Antibody Fv substitutions against a Lachnospiraceae poly(A) polymerase

The target was a poly(A) polymerase from Lachnospiraceae, possibly just one domain of it.

Target sequence: MRIKANINVINFLRQVQKCRGEVLFETSEGDRIALKSTLSQYIFCTIARQPDLLQSCTIRFAQKNDKIFLKDFLYSDPNSSK

Starting Fv: VH: QVQLQESGPGLVKPSETLSLTCTVSGFSGGIASRHWVRQAPGKGLEWLGVIVDPDIIPYNTPFTSRLTISVDTSKNQFSLKLSSVTAADTAVYYCARITLSREAHWGQGTLVTVSS VL: EIVLTQSPDFQSVTPKEKVTITCRASQSVNKELHWYQQKPDQSPKLLIKHATERASGIPSRFSGSGSGTDFTLTINSLEAEDAATYYCQQDFSLPPTFGQGTKLEIK

Predicted complex (target, then binder):
Amino acid sequence: MRIKANINVINFLRQVQKCRGEVLFETSEGDRIALKSTLSQYIFCTIARQPDLLQSCTIRFAQKNDKIFLKDFLYSDPNSSK
Amino acid sequence: QVQLQESGPGLVKPSETLSLTCTVSGFSGGIASRHWVRQAPGKGLEWLGVIVDPDIIPYNTPFTSRLTISVDTSKNQFSLKLSSVTAADTAVYYCARITLSREAHWGQGTLVTVSS
Amino acid sequence: EIVLTQSPDFQSVTPKEKVTITCRASQSVNKELHWYQQKPDQSPKLLIKHATERASGIPSRFSGSGSGTDFTLTINSLEAEDAATYYCQQDFSLPPTFGQGTKLEIK
Repeated sequence: MRIKANINVINFLRQVQKCRGEVLFETSEGDRIALKSTLSQYIFCTIARQPDLLQSCTIRFAQKNDKIFLKDFLYSDPNSSK
Repeated sequence: QVQLQESGPGLVKPSETLSLTCTVSGFSGGIASRHWVRQAPGKGLEWLGVIVDPDIIPYNTPFTSRLTISVDTSKNQFSLKLSSVTAADTAVYYCARITLSREAHWGQGTLVTVSS
Repeated sequence: EIVLTQSPDFQSVTPKEKVTITCRASQSVNKELHWYQQKPDQSPKLLIKHATERASGIPSRFSGSGSGTDFTLTINSLEAEDAATYYCQQDFSLPPTFGQGTKLEIK
């Protein structure tokens, strides 16, 4: 799932902490970082300052029900069409 | 290849400031964190601080009052200053660079001895 | 701060044998547990990342398992060159922490 532009980063990361399962942040290069870790949250903050880079990244959930916590920050398109 | 090299004085007097520089050479594009870690003789590894970017530098809690980490992007260097040193600060000091994909590059380490 | 406790502290082993080193975290680190090898007078070398993934260039005799609080490093057919100290390390929570180390000697 892709991240919307100009998100409130603090609110986004607070919602990530509410997720029951792991929340993976993936770059266009295929790197995966676990957003529930503190170091990964700092790295996410640096990426979030760069809108072009942030928009090339995606979010995946280990627990599909967790996506409700982040619905305001993510494009919800079941077809993945643009 | 990315290479890291620590440099600085190997002997520091008690109560003075320990100062080290890590020089990064080779191609090092992409997002990475830069770390300072130390190892007292015969002891384990101890994390000191990490540079995520020039404005975000978390320190290990015991060092927050004595430790300053800084970056010089123009020289591709990052530095450590530890004030008010004692013999307990005698250690091998390592710098490291860790990418998002968790590729890890470590310097060879430099021994700093705190002694009169 | 998350404490990592390794077991054993020291082990003397013969080549070709299987070696198992454990790491227990004081609270969950999910899969953000990494294993390093350190030979005398050398810097640490990353072996296993994210609990189970071998780092680039690491021989297949090294493997990792676990998640949450209990983790294992396995060396399936010990080579003489594997004599070293092994550390687990977490970066799920800051500060990153290391286990106390496990020293392997070859008989």

The site combined a helical face, including Thr38, Leu39, Tyr42, Thr46 and Arg49, with strand residues Asp31 and Ile33 and loop residues Glu22, Lys36 and Ser37. HC and LC mark the antibody's heavy and light chains, and residues with neither label are the target's. Numbering is sequential along each chain. None of these antibodies was made or assayed; all structures and binding outcomes were computed. Each mutant was built on the baseline, meaning the best design up to that point.

Mutant 1. HC p.Val52Ile/LC p.Ser93Asn left the Fv about as potent a binder as the baseline, according to the prediction. HC Ile52, in CDR-H2, still lay against Tyr42 and Ile43 but traded Thr46 for Leu39. In CDR-L3, LC Asn93 hydrogen-bonded to Thr38, which the serine had only grazed. The new contacts brought no evident net gain, so the starting design stayed.

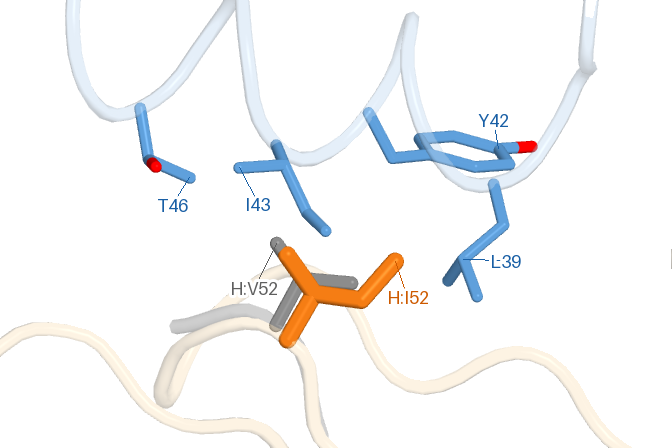
HC p.Val52Ile beside Leu39, Tyr42, Ile43 and Thr46, with the old side chain gray, the new one orange and target residues blue. In every panel, a dashed line is a polar contact in that particular model; the text goes by what most predictions agree on, which may be fewer bonds.

Mutant 2. For HC p.Ser101Thr/LC p.Phe92Leu, computed binding was far weaker than the baseline's. LC Phe92 had rested on Lys36 and Ser37, with a main-chain hydrogen bond to Thr38, while HC Ser101 in CDR-H3 had hardly reached Asp31. Losing the aromatic ring was a plausible cause, but the mutant gave no reliable structure to check.

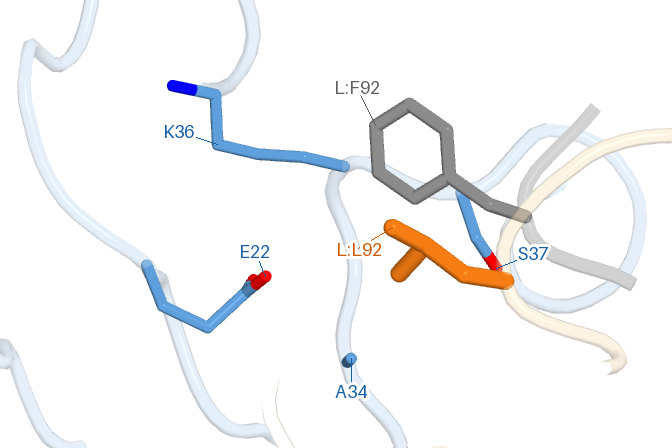
LC p.Phe92Leu with target Glu22, Ala34, Lys36 and Ser37.

Mutant 3. Modelling suggested that LC p.Asn30Arg/LC p.Phe92Tyr hindered recognition of the target. LC Asn30, in CDR-L1, had only brushed Glu22. The pair put a positive charge there and added a hydroxyl to the ring lying over Lys36 and Ser37. The Fv could not be placed with confidence, leaving the cause unclear.

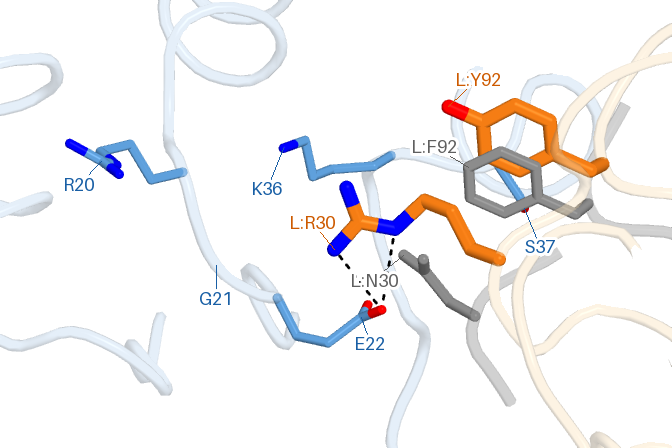
LC p.Asn30Arg/LC p.Phe92Tyr with target Arg20, Gly21, Glu22, Lys36 and Ser37.

Mutant 4. Take HC p.Val52Ile/HC p.Leu100Ile: it hurt predicted binding. HC Val52 had sat against Tyr42, Ile43 and Thr46, and HC Leu100, in CDR-H3, against Asp31, Ile33 and Ile43. Reshaping two side chains around Ile43 may have spoiled the fit, although the new arrangement was too uncertain to read.

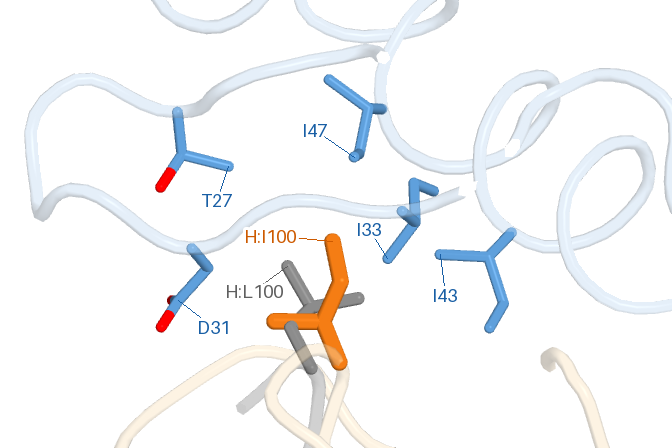
HC p.Leu100Ile with target Thr27, Asp31, Ile33, Ile43 and Ile47.

Mutant 5. What HC p.Ser101Phe/LC p.Asn30His did to modelled binding was reduce it. Rings replaced two small polar residues that had skimmed Asp31 and Glu22, respectively. No dependable complex emerged, so contacts could not explain the loss.

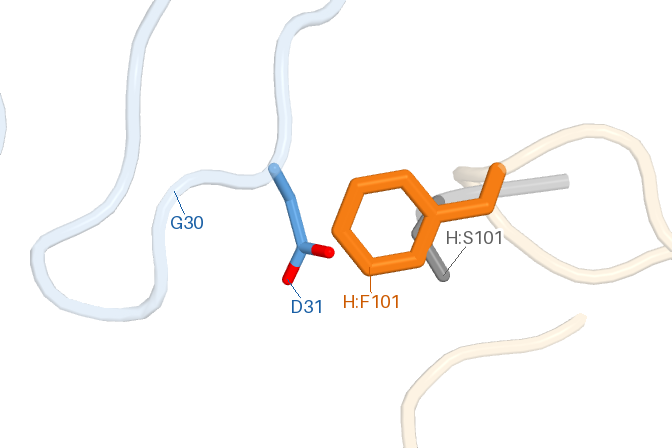
HC p.Ser101Phe near target Gly30 and Asp31.

Mutant 6. With HC p.Asp53Ala/LC p.Asn30Arg, binding was expected to be far better. LC Arg30 formed a salt bridge with Glu22 and lay along Lys36 despite their like charges. In CDR-H2, HC Ala53 gave up the aspartate's packing on Thr46 and salt bridge to Arg49, scarcely touching either. Stripping water from a carboxylate can cost more than a salt bridge repays, so either substitution could have helped. Both entered the baseline.

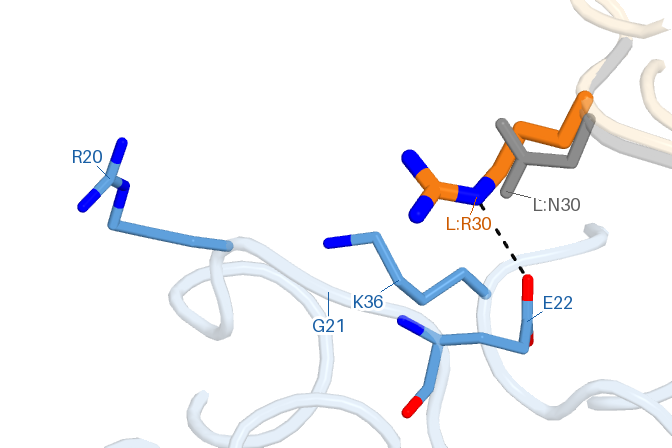
LC p.Asn30Arg with target Arg20, Gly21, Glu22 and Lys36.

Mutant 7. HC p.Leu100Ile/LC p.Arg30Asn left predicted binding potency roughly unchanged. HC Ile100 covered Asp31 and Ile33 as leucine had, while LC Asn30 lost the Glu22 salt bridge and the Lys36 packing. This hinted that HC Ala53 had mattered more in the preceding gain, unless the isoleucine masked a loss. The baseline kept HC Leu100 and LC Arg30.

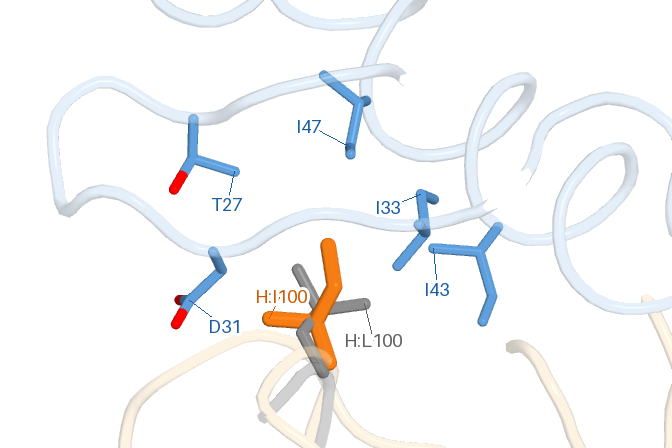
HC p.Leu100Ile among target Thr27, Asp31, Ile33, Ile43 and Ile47.

Mutant 8. Next came HC p.Leu100Trp/LC p.Leu94Asn, whose modelled binding was much weaker than the baseline's. HC Leu100 had contacted Asp31 and Ile33, and LC Leu94, in CDR-L3, Thr38 and Tyr42. Tryptophan may have crowded the first patch, or asparagine may have been too polar for the second; there was no trustworthy structure to settle it.

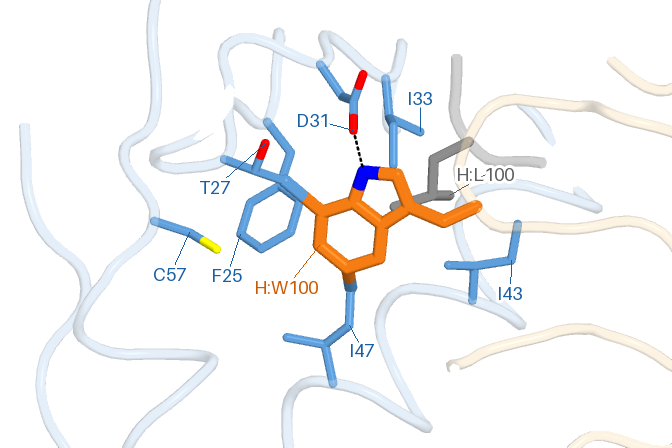
HC p.Leu100Trp with target residues including Asp31, Ile33, Ile43 and Ile47.

Mutant 9. The calculations suggested that LC p.Phe92Leu/LC p.Leu94Val greatly hindered recognition. LC Leu92 retained Ser37 and backbone hydrogen bonding to Thr38 but lost Lys36, and LC Val94 still met Thr38 and Tyr42. Both side chains had shrunk, so thinner packing across CDR-L3 was a reasonable explanation.

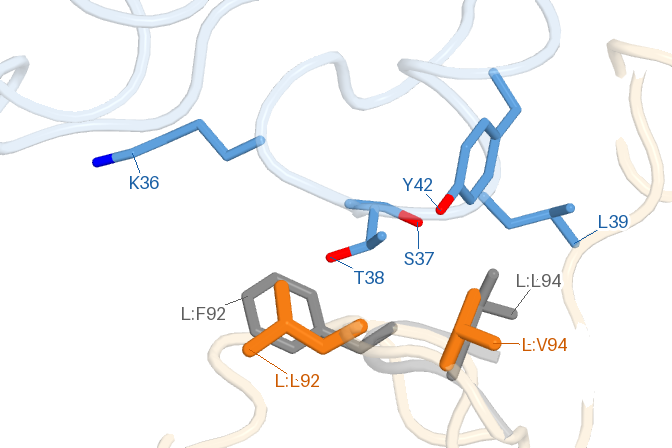
LC p.Phe92Leu/LC p.Leu94Val with target Lys36, Ser37, Thr38, Leu39 and Tyr42.

Mutant 10. Consider LC p.Phe92Trp/LC p.Leu94Trp: it badly hurt computed binding. LC Trp92 preserved the phenylalanine's contacts, but LC Trp94 lost Tyr42. Elsewhere, HC Ile56 stopped packing against Arg49 and LC Arg30 against Lys36, while HC Ile31 gained Leu53 and HC Leu100 gained Ile47. Such scattered changes suggested that the bulky pair had shifted the Fv on its site.

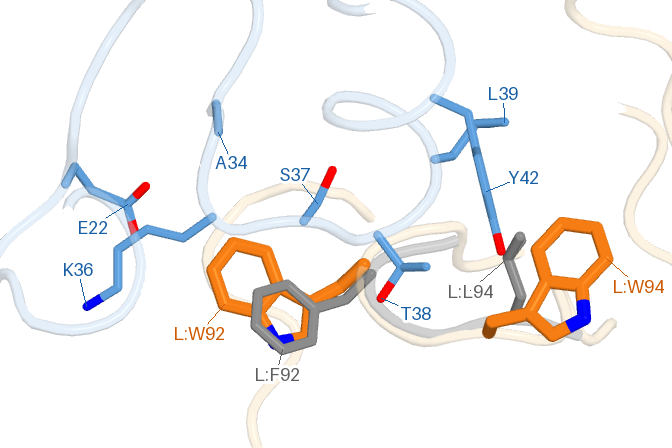
LC p.Phe92Trp/LC p.Leu94Trp with target residues including Lys36, Ser37, Thr38 and Tyr42.

Mutant 11. What LC p.Phe92Tyr/LC p.Ser93Asn did to predicted binding was essentially nothing. LC Tyr92 reproduced the contacts with Lys36, Ser37 and Thr38, and LC Asn93 again added a hydrogen bond to Thr38 without apparent benefit. Tyrosine seemed tolerable here, so the loss in mutant 3 may have depended on context. Neither substitution was kept.

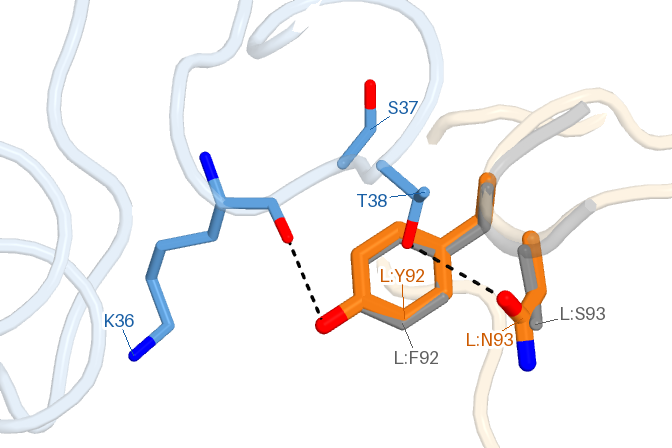
LC p.Phe92Tyr/LC p.Ser93Asn beside target Lys36, Ser37 and Thr38.

Mutant 12. With HC p.Val52Gln/HC p.Asp55Gln, binding was expected to be far poorer. HC Val52 had offered a nonpolar surface to Tyr42 and Ile43, and HC Asp55, also in CDR-H2, had paired with Arg49. Glutamine, being polar but uncharged, probably suited neither role, though its contacts could not be modelled reliably.

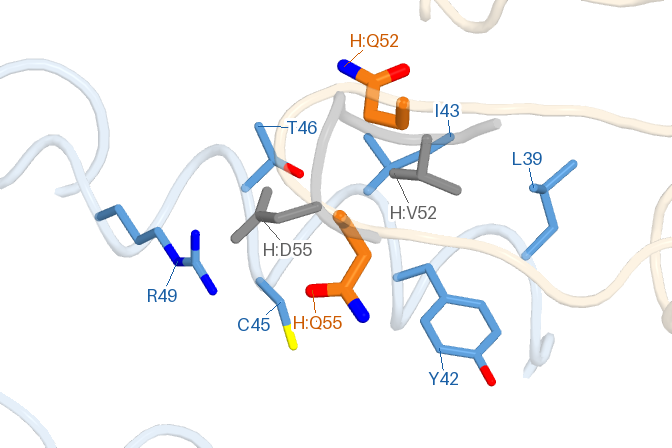
HC p.Val52Gln/HC p.Asp55Gln with target residues including Tyr42, Ile43, Thr46 and Arg49.

Mutant 13. HC p.Pro58Ser/LC p.Leu94Phe made the Fv a more potent binder in the model. LC Phe94 held Thr38 and Tyr42 and also reached Leu39, while HC Ser58, in CDR-H2, touched Tyr42 as proline had. Further contacts joined HC Ile31 to Ile43, HC Val52 to Thr46 and LC Glu32 to Ser37. The phenyl ring plausibly filled this hydrophobic patch better, but its effect was not separated from the serine's. Both were carried forward.

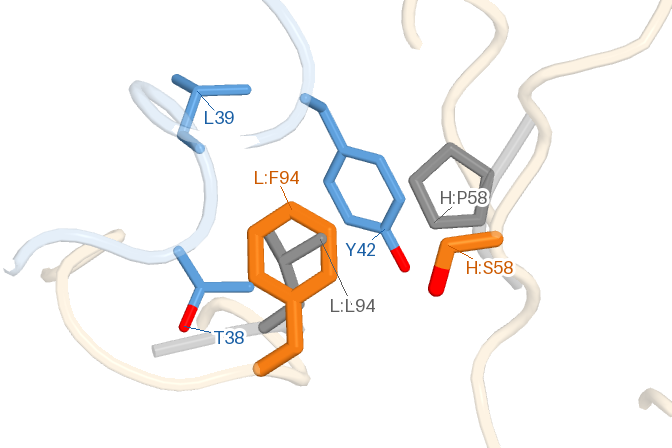
HC p.Pro58Ser/LC p.Leu94Phe with target Thr38, Leu39 and Tyr42.

Mutant 14. In the case of HC p.Ala53Asp/LC p.Ser93Gly, predicted binding was far weaker than the baseline's. HC Asp53 regained its Arg49 salt bridge and hydrogen-bonded to Thr46, and LC Gly93 stayed at the fringe of Thr38. HC His35 picked up Leu39, HC Ile56 picked up Thr46, and HC Ser58 hydrogen-bonded to Tyr42. However, HC Ile31 lost Ile43 and LC Phe94 lost Leu39. As mutant 6 had hinted, a second carboxylate near HC Asp55 may have cost more than its bonds returned.

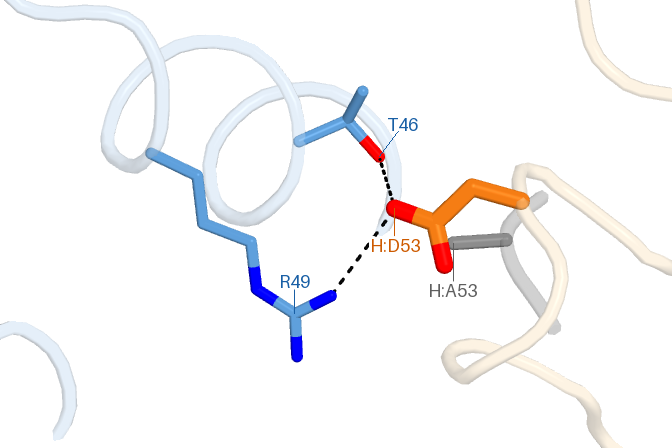
HC p.Ala53Asp beside target Thr46 and Arg49.

Mutant 15. The model suggested that LC p.Ser93Gly/LC p.Pro96Ala enhanced recognition. LC Gly93 merely grazed Thr38, as serine had, LC position 96 made no lasting contact either way, and LC Arg30 lost a hydrogen bond to the Arg20 backbone. The contacts did not explain the gain; perhaps a more flexible CDR-L3 settled more easily. The pair joined the baseline, and glycine's presence here pointed to HC Asp53 as the likelier problem in mutant 14.

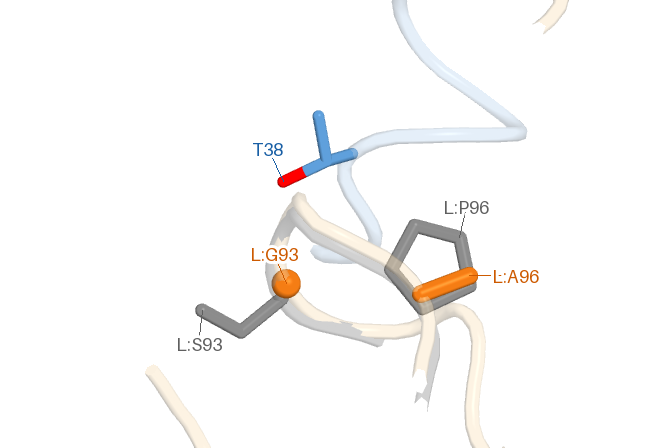
LC p.Ser93Gly/LC p.Pro96Ala with target Thr38.

Mutant 16. As for HC p.Asp55Glu/HC p.Ser58Asp, it hurt modelled binding. HC Glu55 maintained the Arg49 salt bridge, and HC Asp58 added a hydrogen bond to Tyr42 while still lying against it. The longer side chain or the extra charge beside an aromatic ring may have carried a penalty. The baseline stood.

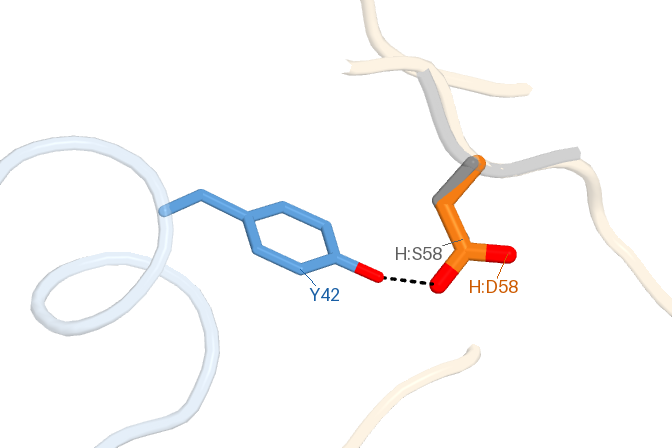
HC p.Ser58Asp beside target Tyr42.

The best design overall was mutant 15, predicted to bind far better than the start, with a confidently modelled interface. It carried HC p.Asp53Ala/HC p.Pro58Ser/LC p.Asn30Arg/LC p.Ser93Gly/LC p.Leu94Phe/LC p.Pro96Ala.

Final Fv: VH: QVQLQESGPGLVKPSETLSLTCTVSGFSGGIASRHWVRQAPGKGLEWLGVIVAPDIISYNTPFTSRLTISVDTSKNQFSLKLSSVTAADTAVYYCARITLSREAHWGQGTLVTVSS VL: EIVLTQSPDFQSVTPKEKVTITCRASQSVRKELHWYQQKPDQSPKLLIKHATERASGIPSRFSGSGSGTDFTLTINSLEAEDAATYYCQQDFGFPATFGQGTKLEIK

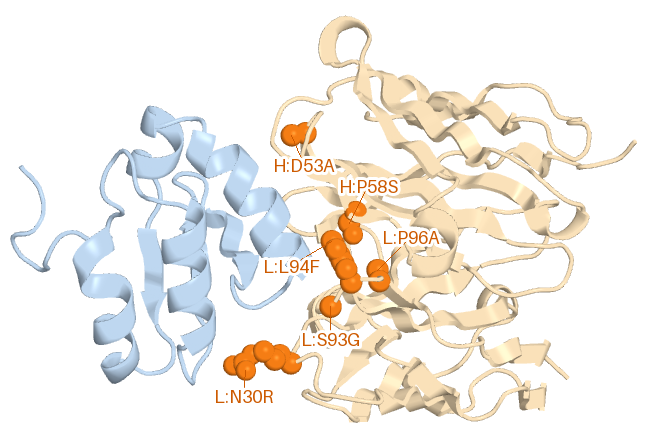
The whole final complex, with the target pale blue, the Fv pale orange and side chains that differ from the start as orange spheres.

For this target, the predictions favored well-fitted nonpolar cover for the helix: LC Phe94 over Thr38, Leu39 and Tyr42, HC Val52 and HC Ile56 around Tyr42, and HC Ile31 on Ile47. Alongside, they favored an aliphatic residue at HC 100 against Asp31 and Ile33, and a phenylalanine-sized ring at LC 92 over Lys36 and Ser37, with the backbones of LC 91 and LC 92 bonding to Leu39 and Thr38. HC Asp55 and LC Arg30 supplied charge partners for Arg49 and Glu22, though the latter pairing looked dispensable. Small residues were preferred at HC 53, HC 58, LC 93 and LC 96, with the caveat that every substitution was assessed in a pair.

The predictions argued against extra acids at HC 53 or HC 58, glutamines at HC 52 and HC 55 together, leucine at LC 92, and either shrinking LC 92 and LC 94 together or making both tryptophan. An added hydrogen bond or salt bridge was, by itself, a poor guide to better predicted binding.